Nanobody variants against a Pseudomonas MafI family immunity protein

Target, a MafI family immunity protein from Pseudomonas: MSRDDVFVEKSLTALLEELESQPEMAIFFASDILGYEDTLSNIREWLEDDGEYGLAYEVMVSLLERFDFKISGKSAVRLLEVGLYFGYKTDLESDRDLDWRT

Starting nanobody (VHH): QVQLVESGGGLVQAGGSLRLSCAASGRLFSSAAMGWFRRAPGKEREFVATIDSRGDITFYTDSVKGRFTISRDHAKNTVSLQMNSLRPEDTAVYYCAAGFLISRDDYSGFYLYWGQGTRVTVSA

The two are predicted to dock like this:
């Protein structure tokens, strides 16, 4: 595991712990399809067992965009730092022109 | 990474049936909610159906309820859409998608991975 992977994993894990401390947000999830607990459990598995840091990052960013979770300023800065790392990697892979949101 | 490949599209007369299949690759299939979407000529892509990661819970857009059935097979890493009583307005390119975050307000949710689509044409 590289130093960058250690930083990414620690940063995303700290953010995940903040999300896990806000179970009141569960009411905003489609709990019959994929609920709050299952969503966060998936992210934890990706970080701890699978090394899927990119997927974890993308889902966490989307989660913060769609839900009004409260996060610390420190975690917000670290998330931006992780995003810069993945932005560099994404630019190298040439997959960015697929716009599945439109 | 997840890769999704749809198949089973084609030309069918109104009242007929088709079964669409979506082959998923990657170990993350079991974590995803799976969905079907469609895009008719000149229209925006719309939600059709979703199924939870376990295969227990389904949700459908109103226009297809009772006619379409979504299912998944974890052993084969596939998601299917059985389409019965097809109508000309069902004519569209159908897309399989994998979602990891579904909001209660919009079951179409946030889907990260998409297939290339399979064309369904329903003639009068």
């Amino acid at each position: 595991m590289s130093r960058d992977d250690v930083f990414v994993e620690k940063s995303l894990t700290a953010l995940l712990e903040e999300l896990e401390s806000q179970p009141e947000m569960a009411i905003f999830f489609a709990s019959d399809i994929l609920g709050y607990e299952d969503t966060l459990s998936n992210i934890r598995e990706w970080l701890e067992d699978d090394g899927e840091y990119g997927l974890a990052y993308e889902v966490m960013v989307s989660l913060l965009e769609r839900f009004d979770f409260k996060i610390s300023g420190k975690s917000a800065v670290r998330l931006l730092e992780v995003g810069l790392y993945f932005g560099y990697k994404t630019d190298l892979e040439s997959d960015r022109d697929l716009d599945w949101r439109t | 990474q997840v890769q999704l490949v749809e198949s089973g599209g084609g030309l069918v007369q109104a009242g007929g049936s088709l079964r669409l299949s979506c082959a998923a690759s990657g170990r993350l299939f079991s974590s995803a909610a799976m969905g079907w979407f469609r895009r008719a000529p000149g229209k925006e892509r719309e939600f059709v159906a979703t199924i939870d990661s376990r295969g227990d819970i389904t949700f459908y857009t109103d226009s297809v309820k009772g006619r379409f059935t979504i299912s998944r097979d974890h052993a084969k890493n596939t998601v299917s859409l059985q389409m019965n009583s097809l109508r000309p307005e069902d004519t569209a390119v159908y897309y399989c998608a994998a979602g990891f975050l579904i909001s209660r307000d919009d079951y179409s949710g946030f889907y990260l991975y998409w297939g290339q689509g399979t064309r369904v044409t329903v003639s009068a």

The site took in a target stretch from Ile27 to Leu34, mostly loop, and a helical surface bearing Trp46, Leu55, Val59, Ser62, Leu63 and Arg66, followed by Phe67. Target Asp32, Asp50 and Glu52 added negative charge. Numbering is sequential along each chain and follows no antibody scheme. All structures and effects on binding were computational predictions, and none was measured.

The first mutant was Arg27Gly/Gly99Lys. Binder Arg27, in CDR1, had formed salt bridges with target Asp50 and Glu52, while Gly99, in CDR3, had grazed target Leu34. The pair was predicted to make the nanobody bind worse. The mutant could not be placed reliably, so lost charge pairing and crowding by the lysine both remained possible causes.

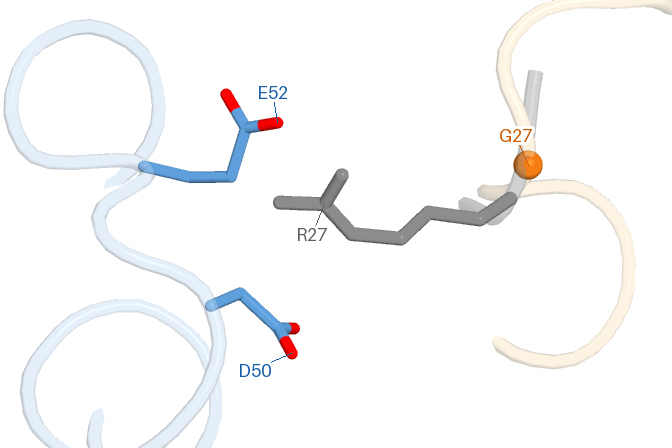
Arg27Gly laid onto the earlier pose, with the old side chain in gray, the new residue in orange and target Asp50 and Glu52 in blue. Here and below, any dashes link polar atoms that lie close in one sampled model; some don't hold up in repeat predictions, and the text doesn't count them.

Arg27Tyr/Ser103Ile, again made from the starting design, replaced the same arginine and a CDR3 serine that had rested against target Phe67. It was a weaker predicted binder. No dependable pose emerged to show which change was responsible.

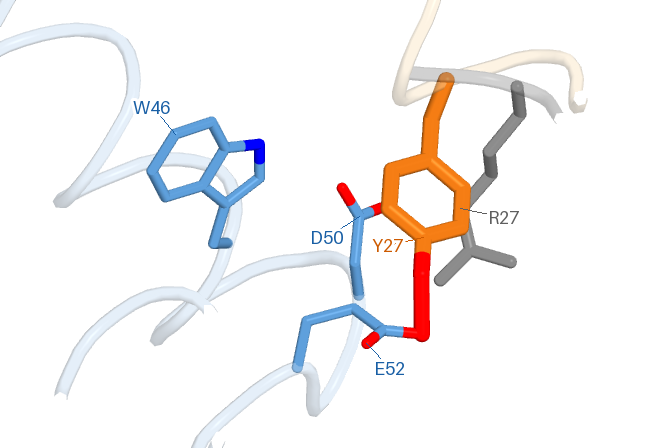
Arg27Tyr with target Trp46, Asp50 and Glu52.

Next came Ser31Asp/Ser103His/Phe110Leu/Tyr111Ser. The backbone of binder Ser31 had hydrogen-bonded to target Asn42. In CDR3, Ser103 had met target Phe67, Phe110 had lain against target Ser62 and Arg66, and Tyr111 had lacked a steady partner. Predicted binding dropped sharply, and the new contacts were uncertain. Removing two aromatic rings may have cost both packing and loop support.

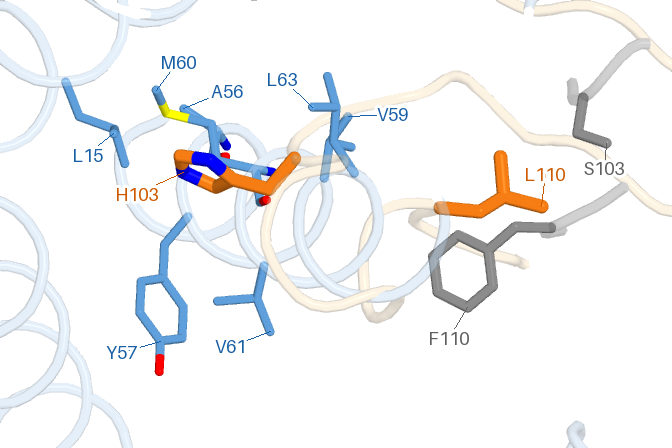
Phe110Leu and Ser103His laid onto the earlier pose, with target residues including Val59, Met60 and Leu63.

Phe59His changed a CDR2 residue that had only brushed target Ile33. In modelled binding, the mutant was essentially unchanged, and it was not kept. The histidine made no steady contact, suggesting that so light a touch had contributed little.

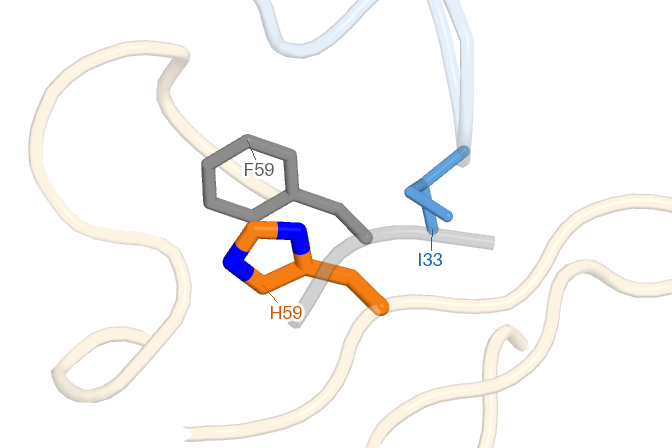
Phe59His with target Ile33.

Thr50Ser/Tyr111Val shortened a CDR2 threonine that had packed against target Ile33 and replaced binder Tyr111, which had no consistent contact. The nanobody ended up with worse predicted binding and no clear pose. The threonine's methyl group may have helped cover the target isoleucine, or the tyrosine may have braced CDR3.

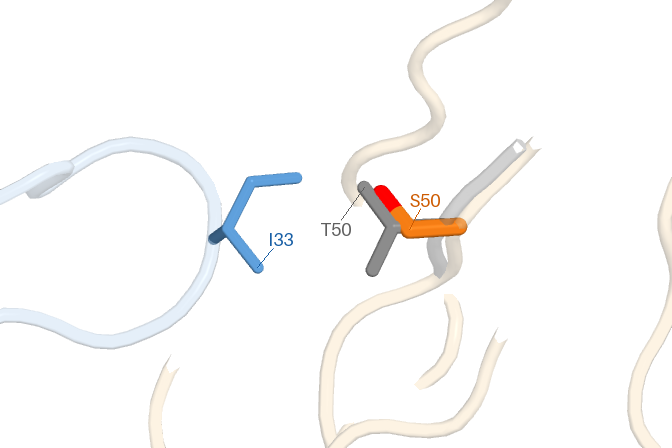
Thr50Ser laid onto the earlier pose, with target Ile33.

Arg27Glu/Phe59Met/Leu101Gly/Tyr107Lys spanned all three CDRs. Binder Arg27 had paired with target Asp50 and Glu52, and Phe59 had skimmed target Ile33. Binder Leu101 had sat among target Phe29, Ser62, Leu63 and Phe67, while Tyr107 had covered target Ala30, Asp32 and Ile33, hydrogen-bonding to the aspartate. The changes were predicted to make it bind worse. Its placement was unresolved, but lost nonpolar packing and a glutamate facing acidic residues were plausible costs.

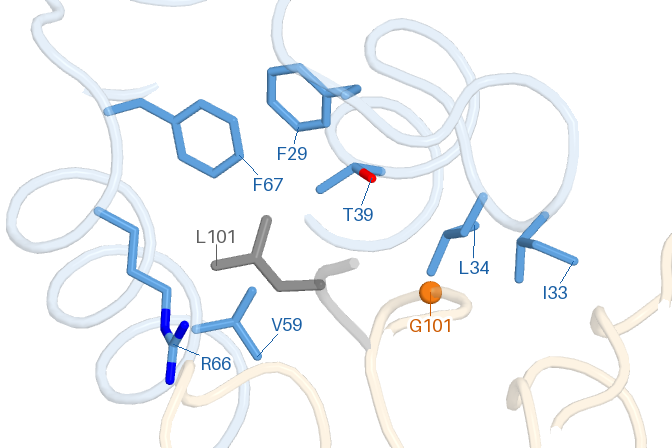
Leu101Gly laid onto the earlier pose, with target residues including Phe29, Val59 and Phe67.

Ala32His enlarged a CDR1 residue that had no steady contact with the target. This mutant was a weaker computed binder, with an uncertain pose. The contacts did not explain the result, though a larger side chain might have disturbed the binder's own loops.

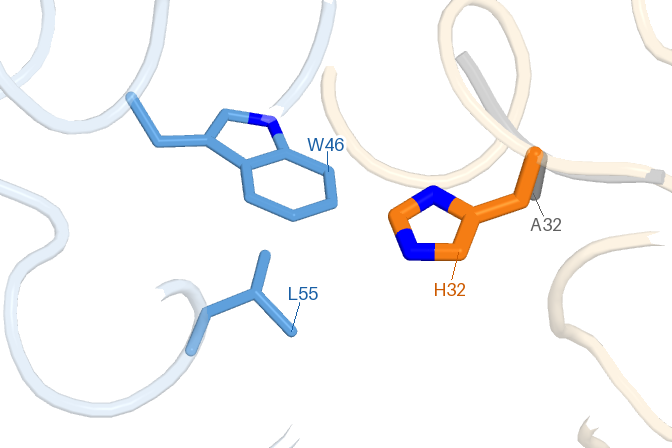
Ala32His laid onto the earlier pose, with target Trp46 and Leu55.

In Ala33Trp/Ser103Trp/Arg104Lys/Gly109Asp, binder Ala33 and Gly109 had barely reached target Ile33 and Arg66, respectively, and Ser103 had touched target Phe67. Binder Arg104 had hydrogen-bonded to the backbone of target Ile27 and Phe28 and leaned on Phe29. Predicted binding fell, and no pose could be trusted. Two tryptophans in place of small residues may have been too bulky.

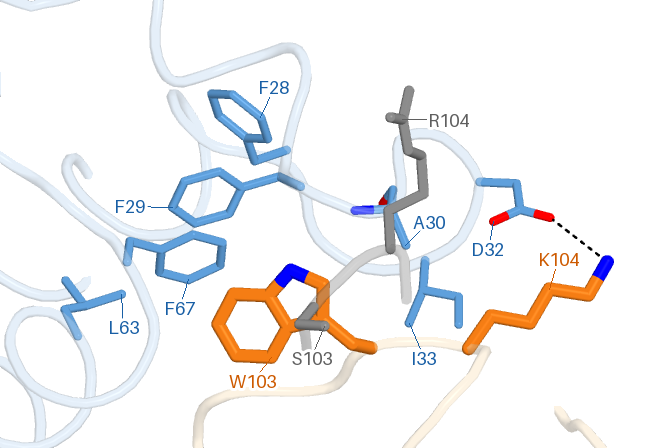
Ser103Trp and Arg104Lys with target residues including Phe28, Phe29 and Phe67.

Ala33Val/Leu101Val, still made from the starting design, enlarged the CDR1 alanine that had grazed target Ile33 and shortened the CDR3 leucine among target Phe29, Ser62, Leu63 and Phe67. Predicted binding was greatly improved, making this the best design so far. Binder Val33 packed against target Ile33 and Leu34, Val101 kept target Leu63 and Phe67, and binder Leu112 gained contact with target Glu58. One valine may have filled a gap while the other let CDR3 settle, but neither was tested alone. Both were carried forward.

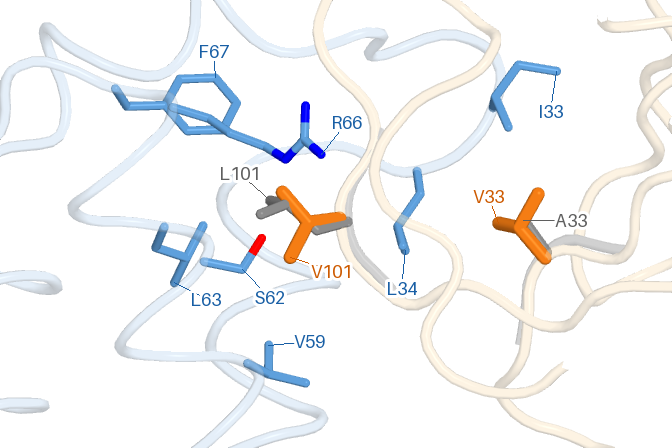
Leu101Val and Ala33Val with target residues including Ile33, Leu34, Leu63 and Phe67.

Arg104Pro/Leu112Ser replaced the CDR3 arginine that had bonded to the backbone of target Ile27 and Phe28, and the leucine against target Glu58. The nanobody ended up binding worse in the prediction. Binder Pro104 touched target Phe28, Phe29 and Ala30 but made neither hydrogen bond, Ser112 had no steady partner, and binder Ser103 lost target Phe67. Proline has no backbone NH to donate, which probably broke the main-chain pairing, although the lost leucine may also have mattered.

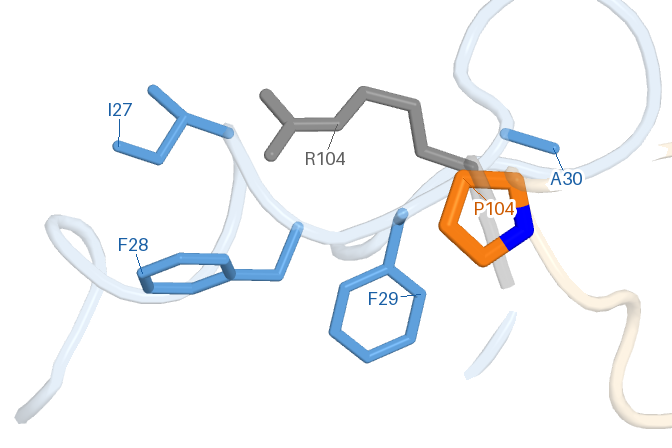
Arg104Pro with target Ile27, Phe28, Phe29 and Ala30.

Asp52Lys/Phe100Ser/Val101Ser/Tyr107Met followed. Binder Asp52 and Tyr107 had both touched target Ile33, the tyrosine also meeting Ala30 and Asp32. Binder Phe100 had lain on target Trp46, Leu55 and Val59, and Val101 on target Leu63 and Phe67. Computed binding fell steeply, leaving no reliable pose. The serines were probably too small and polar for that hydrophobic surface, though their effect was not isolated.

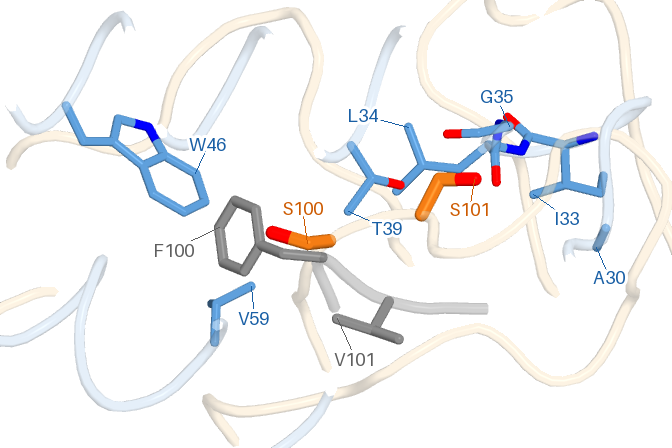
Phe100Ser and Val101Ser laid onto the earlier pose, with target residues including Leu34, Trp46 and Val59.

In Ser31Leu/Arg54Asn/Val101Met/Ile102Val, binder Ser31 had brushed target Asn42 and Trp46, Arg54 had brushed target Asp38, and Val101 had met target Leu63 and Phe67. Binder Ile102 had packed against target Ala30 and Leu34, with a backbone hydrogen bond to the alanine. Modelled binding was impaired. Binder Leu31 made only light contacts and Asn54 no steady ones. Met101 lay against target Val59, Ser62 and Leu63, and Val102 kept its backbone bond but traded target Leu34 for Ile33. The altered packing may have outweighed a new salt bridge from binder Asp106 to target Arg66.

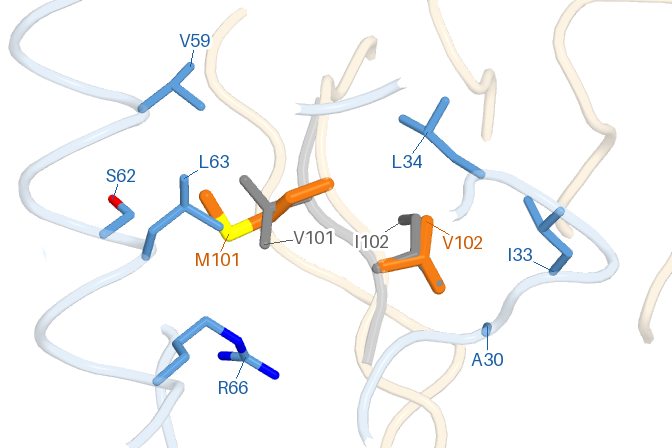
Val101Met and Ile102Val with target residues including Ala30, Ile33, Val59 and Leu63.

Arg27Phe/Leu28Lys/Ile102Leu/Arg104Ile changed two loops. In CDR1, Arg27 had contacted target Asp50, and Leu28 target Trp46, Glu52 and Leu55. In CDR3, Ile102 and Arg104 had paired with the backbone of target Ala30 and Phe28. The mutant was predicted to bind about the same and was set aside. Binder Phe27 had no steady contact, but Lys28 formed salt bridges with target Glu45 and Asp50, perhaps compensating. Both main-chain pairings survived, which suggested that they tolerated different side chains.

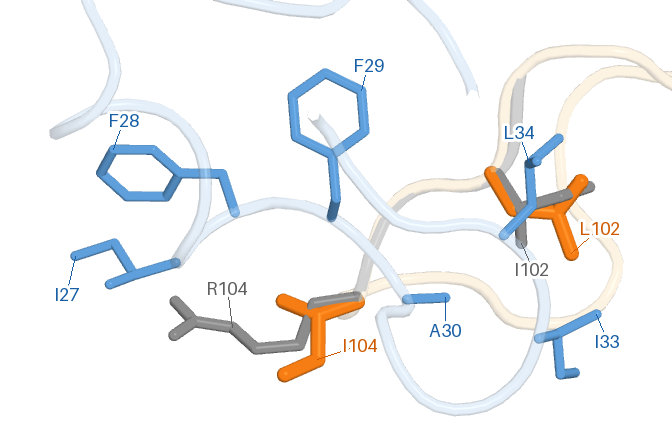
Ile102Leu and Arg104Ile with target residues including Phe28, Ala30 and Ile33.

Phe110Tyr added a hydroxyl to the CDR3 ring lying against target Ser62 and Arg66. It was predicted to be about as effective a binder as the best design so far and was not kept. The tyrosine had the same partners, so the hydroxyl apparently added little.

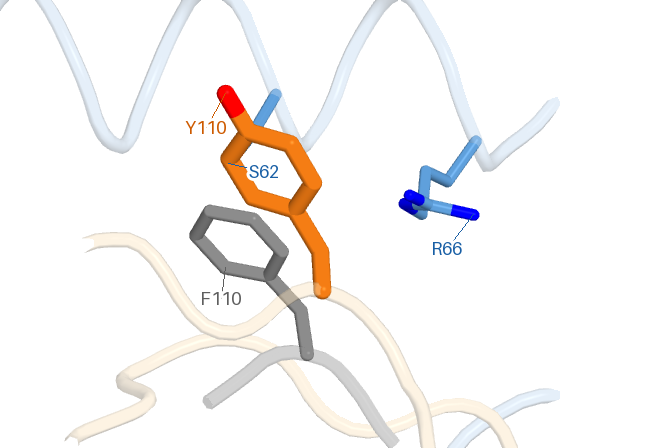
Phe110Tyr with target Ser62 and Arg66.

Phe100Asn/Phe110Asn replaced two CDR3 rings, the first on target Trp46, Leu55 and Val59 and the second on target Ser62 and Arg66. Predicted binding dropped a long way, and the complex was poorly defined. Small polar amides probably could not replace the rings' broad packing at one or both positions.

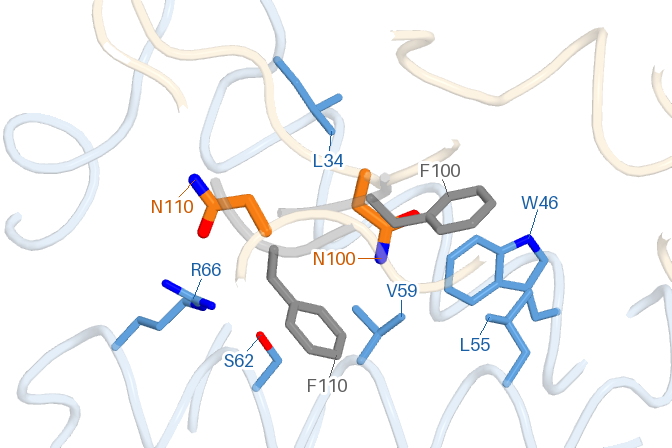
Phe100Asn and Phe110Asn laid onto the earlier pose, with target residues including Trp46, Leu55, Ser62 and Arg66.

In Leu28Phe/Ser31Arg/Ser103Gly/Tyr113Met, binder Leu28 and Tyr113 had shared target Leu55, Ser31 had skimmed target Asn42 and Trp46, and Ser103 had met target Phe67. Computed binding was about unchanged, and the changes were dropped. Binder Arg31 packed against target Asn42 and formed a salt bridge with Glu45, while the other three new residues touched the target only lightly. Gains and losses may have cancelled.

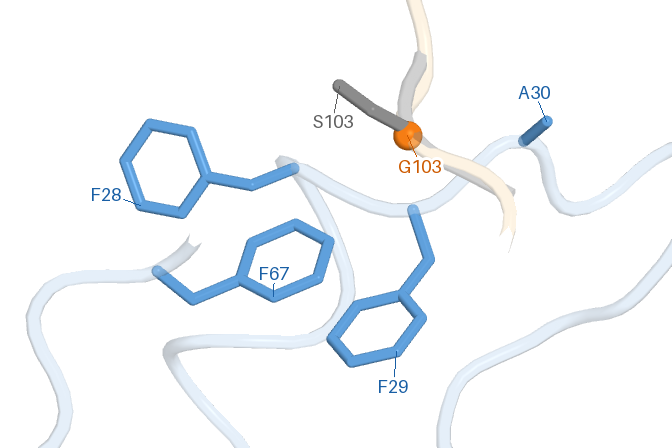
Ser103Gly with target Phe28, Phe29, Ala30 and Phe67.

Arg27His/Ile57Asn/Phe100Trp/Arg104Trp came next. Binder Arg27 had bonded to the backbone of target Asp50, and Ile57, in CDR2, had rested on target Asp32 and Ile33. Binder Phe100 had covered target Trp46, Leu55 and Val59, and Arg104 had run along target Ile27 to Phe29. The nanobody ended up with better predicted binding, and all four changes were carried forward. Binder His27 hydrogen-bonded to target Glu52, Asn57 to the backbone of target Asp32, and the binder's Gly109 backbone to target Arg66. Trp100 kept the old ring's partners, and Trp104 kept the backbone bond and packing with target Phe28. Larger rings and new hydrogen bonds could each have helped.

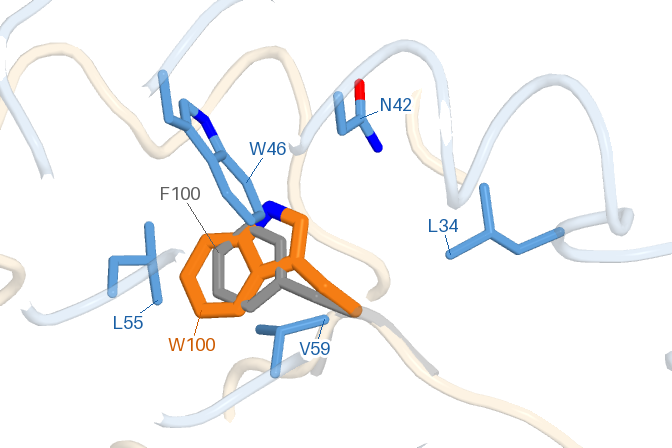
Phe100Trp with target residues including Trp46, Leu55 and Val59.

Val101Trp/Tyr107Lys replaced the CDR3 valine on target Leu63 and Phe67 and the tyrosine on target Ala30, Asp32 and Ile33. The pair was predicted to make it bind far worse than the best design so far. Binder Trp101 reached target Ser62, Leu63, Arg66 and Phe67, and Lys107 formed a salt bridge with target Asp32. Target Arg66 exchanged binder Gly109 and Phe110 for Ser103 and Asp105. These contacts alone did not explain so large a loss, but the indole may have displaced CDR3, or the tyrosine ring may have been missed.

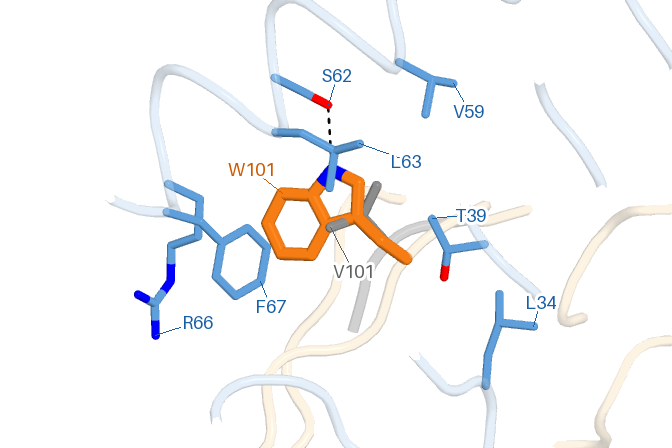
Val101Trp with target residues including Ser62, Leu63, Arg66 and Phe67.

Ile102Phe changed a CDR3 residue that, in the best design so far, had packed against target Ala30 and paired with its backbone. The mutant was a stronger predicted binder and was kept. Binder Phe102 preserved the backbone bond and lay against target Ile33 and Leu34, while binder Phe59 gained target Asp32 and Ile33. Binder Val101 lost target Phe67, and Gly109 lost its bond to target Arg66. Fuller coverage of the target's nonpolar loop residues probably outweighed those losses.

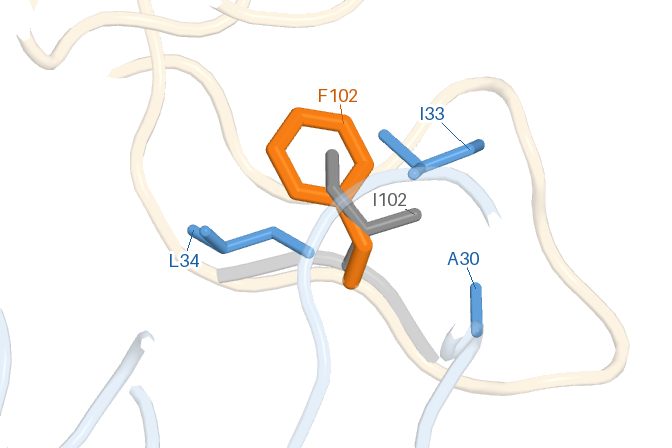
Ile102Phe with target Ala30, Ile33 and Leu34.

The best design overall carried Arg27His/Ala33Val/Ile57Asn/Phe100Trp/Leu101Val/Ile102Phe/Arg104Trp. It was predicted to bind far better than the start, with a confidently modelled interface.

Final sequence: QVQLVESGGGLVQAGGSLRLSCAASGHLFSSAVMGWFRRAPGKEREFVATIDSRGDNTFYTDSVKGRFTISRDHAKNTVSLQMNSLRPEDTAVYYCAAGWVFSWDDYSGFYLYWGQGTRVTVSA

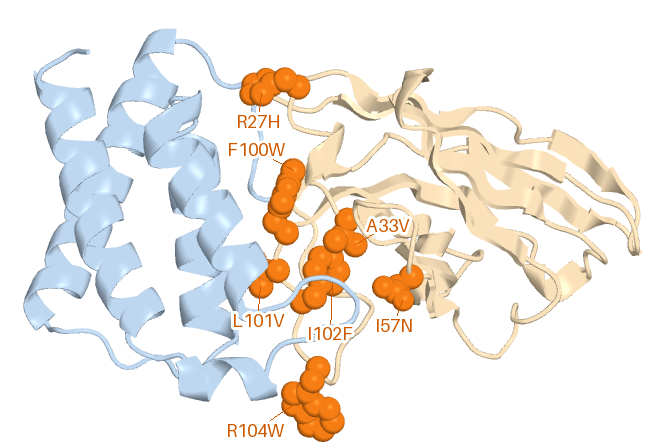
The whole final complex, with the target in pale blue, the binder in pale orange and side chains that differ from the start as orange spheres.

Overall, the predictions favored a largely hydrophobic CDR3 spanning the target's helices and loop. On the helical side, they favored a large aromatic at binder position 100 against target Trp46 and Leu55, a compact valine at 101 against target Val59 and Leu63, and phenylalanine or tyrosine at 110 against target Ser62 and Arg66. On the loop side, binder Phe102 and Trp104 paired with the backbone of target Ala30 and Phe28, while binder Val33, Phe59, Phe102 and Tyr107 gathered around target Ile33. Binder His27 and Asn57 supplied hydrogen bonds to target Glu52 and Asp32. Of the retained changes, only Ile102Phe was tested alone.

The predictions disfavored mutants with small polar residues at binder position 100, glycine, serine, methionine or tryptophan at 101, proline at 104, or loss of the ring at 107, although each of these came with other changes. Histidine at binder position 32 was disfavored on its own.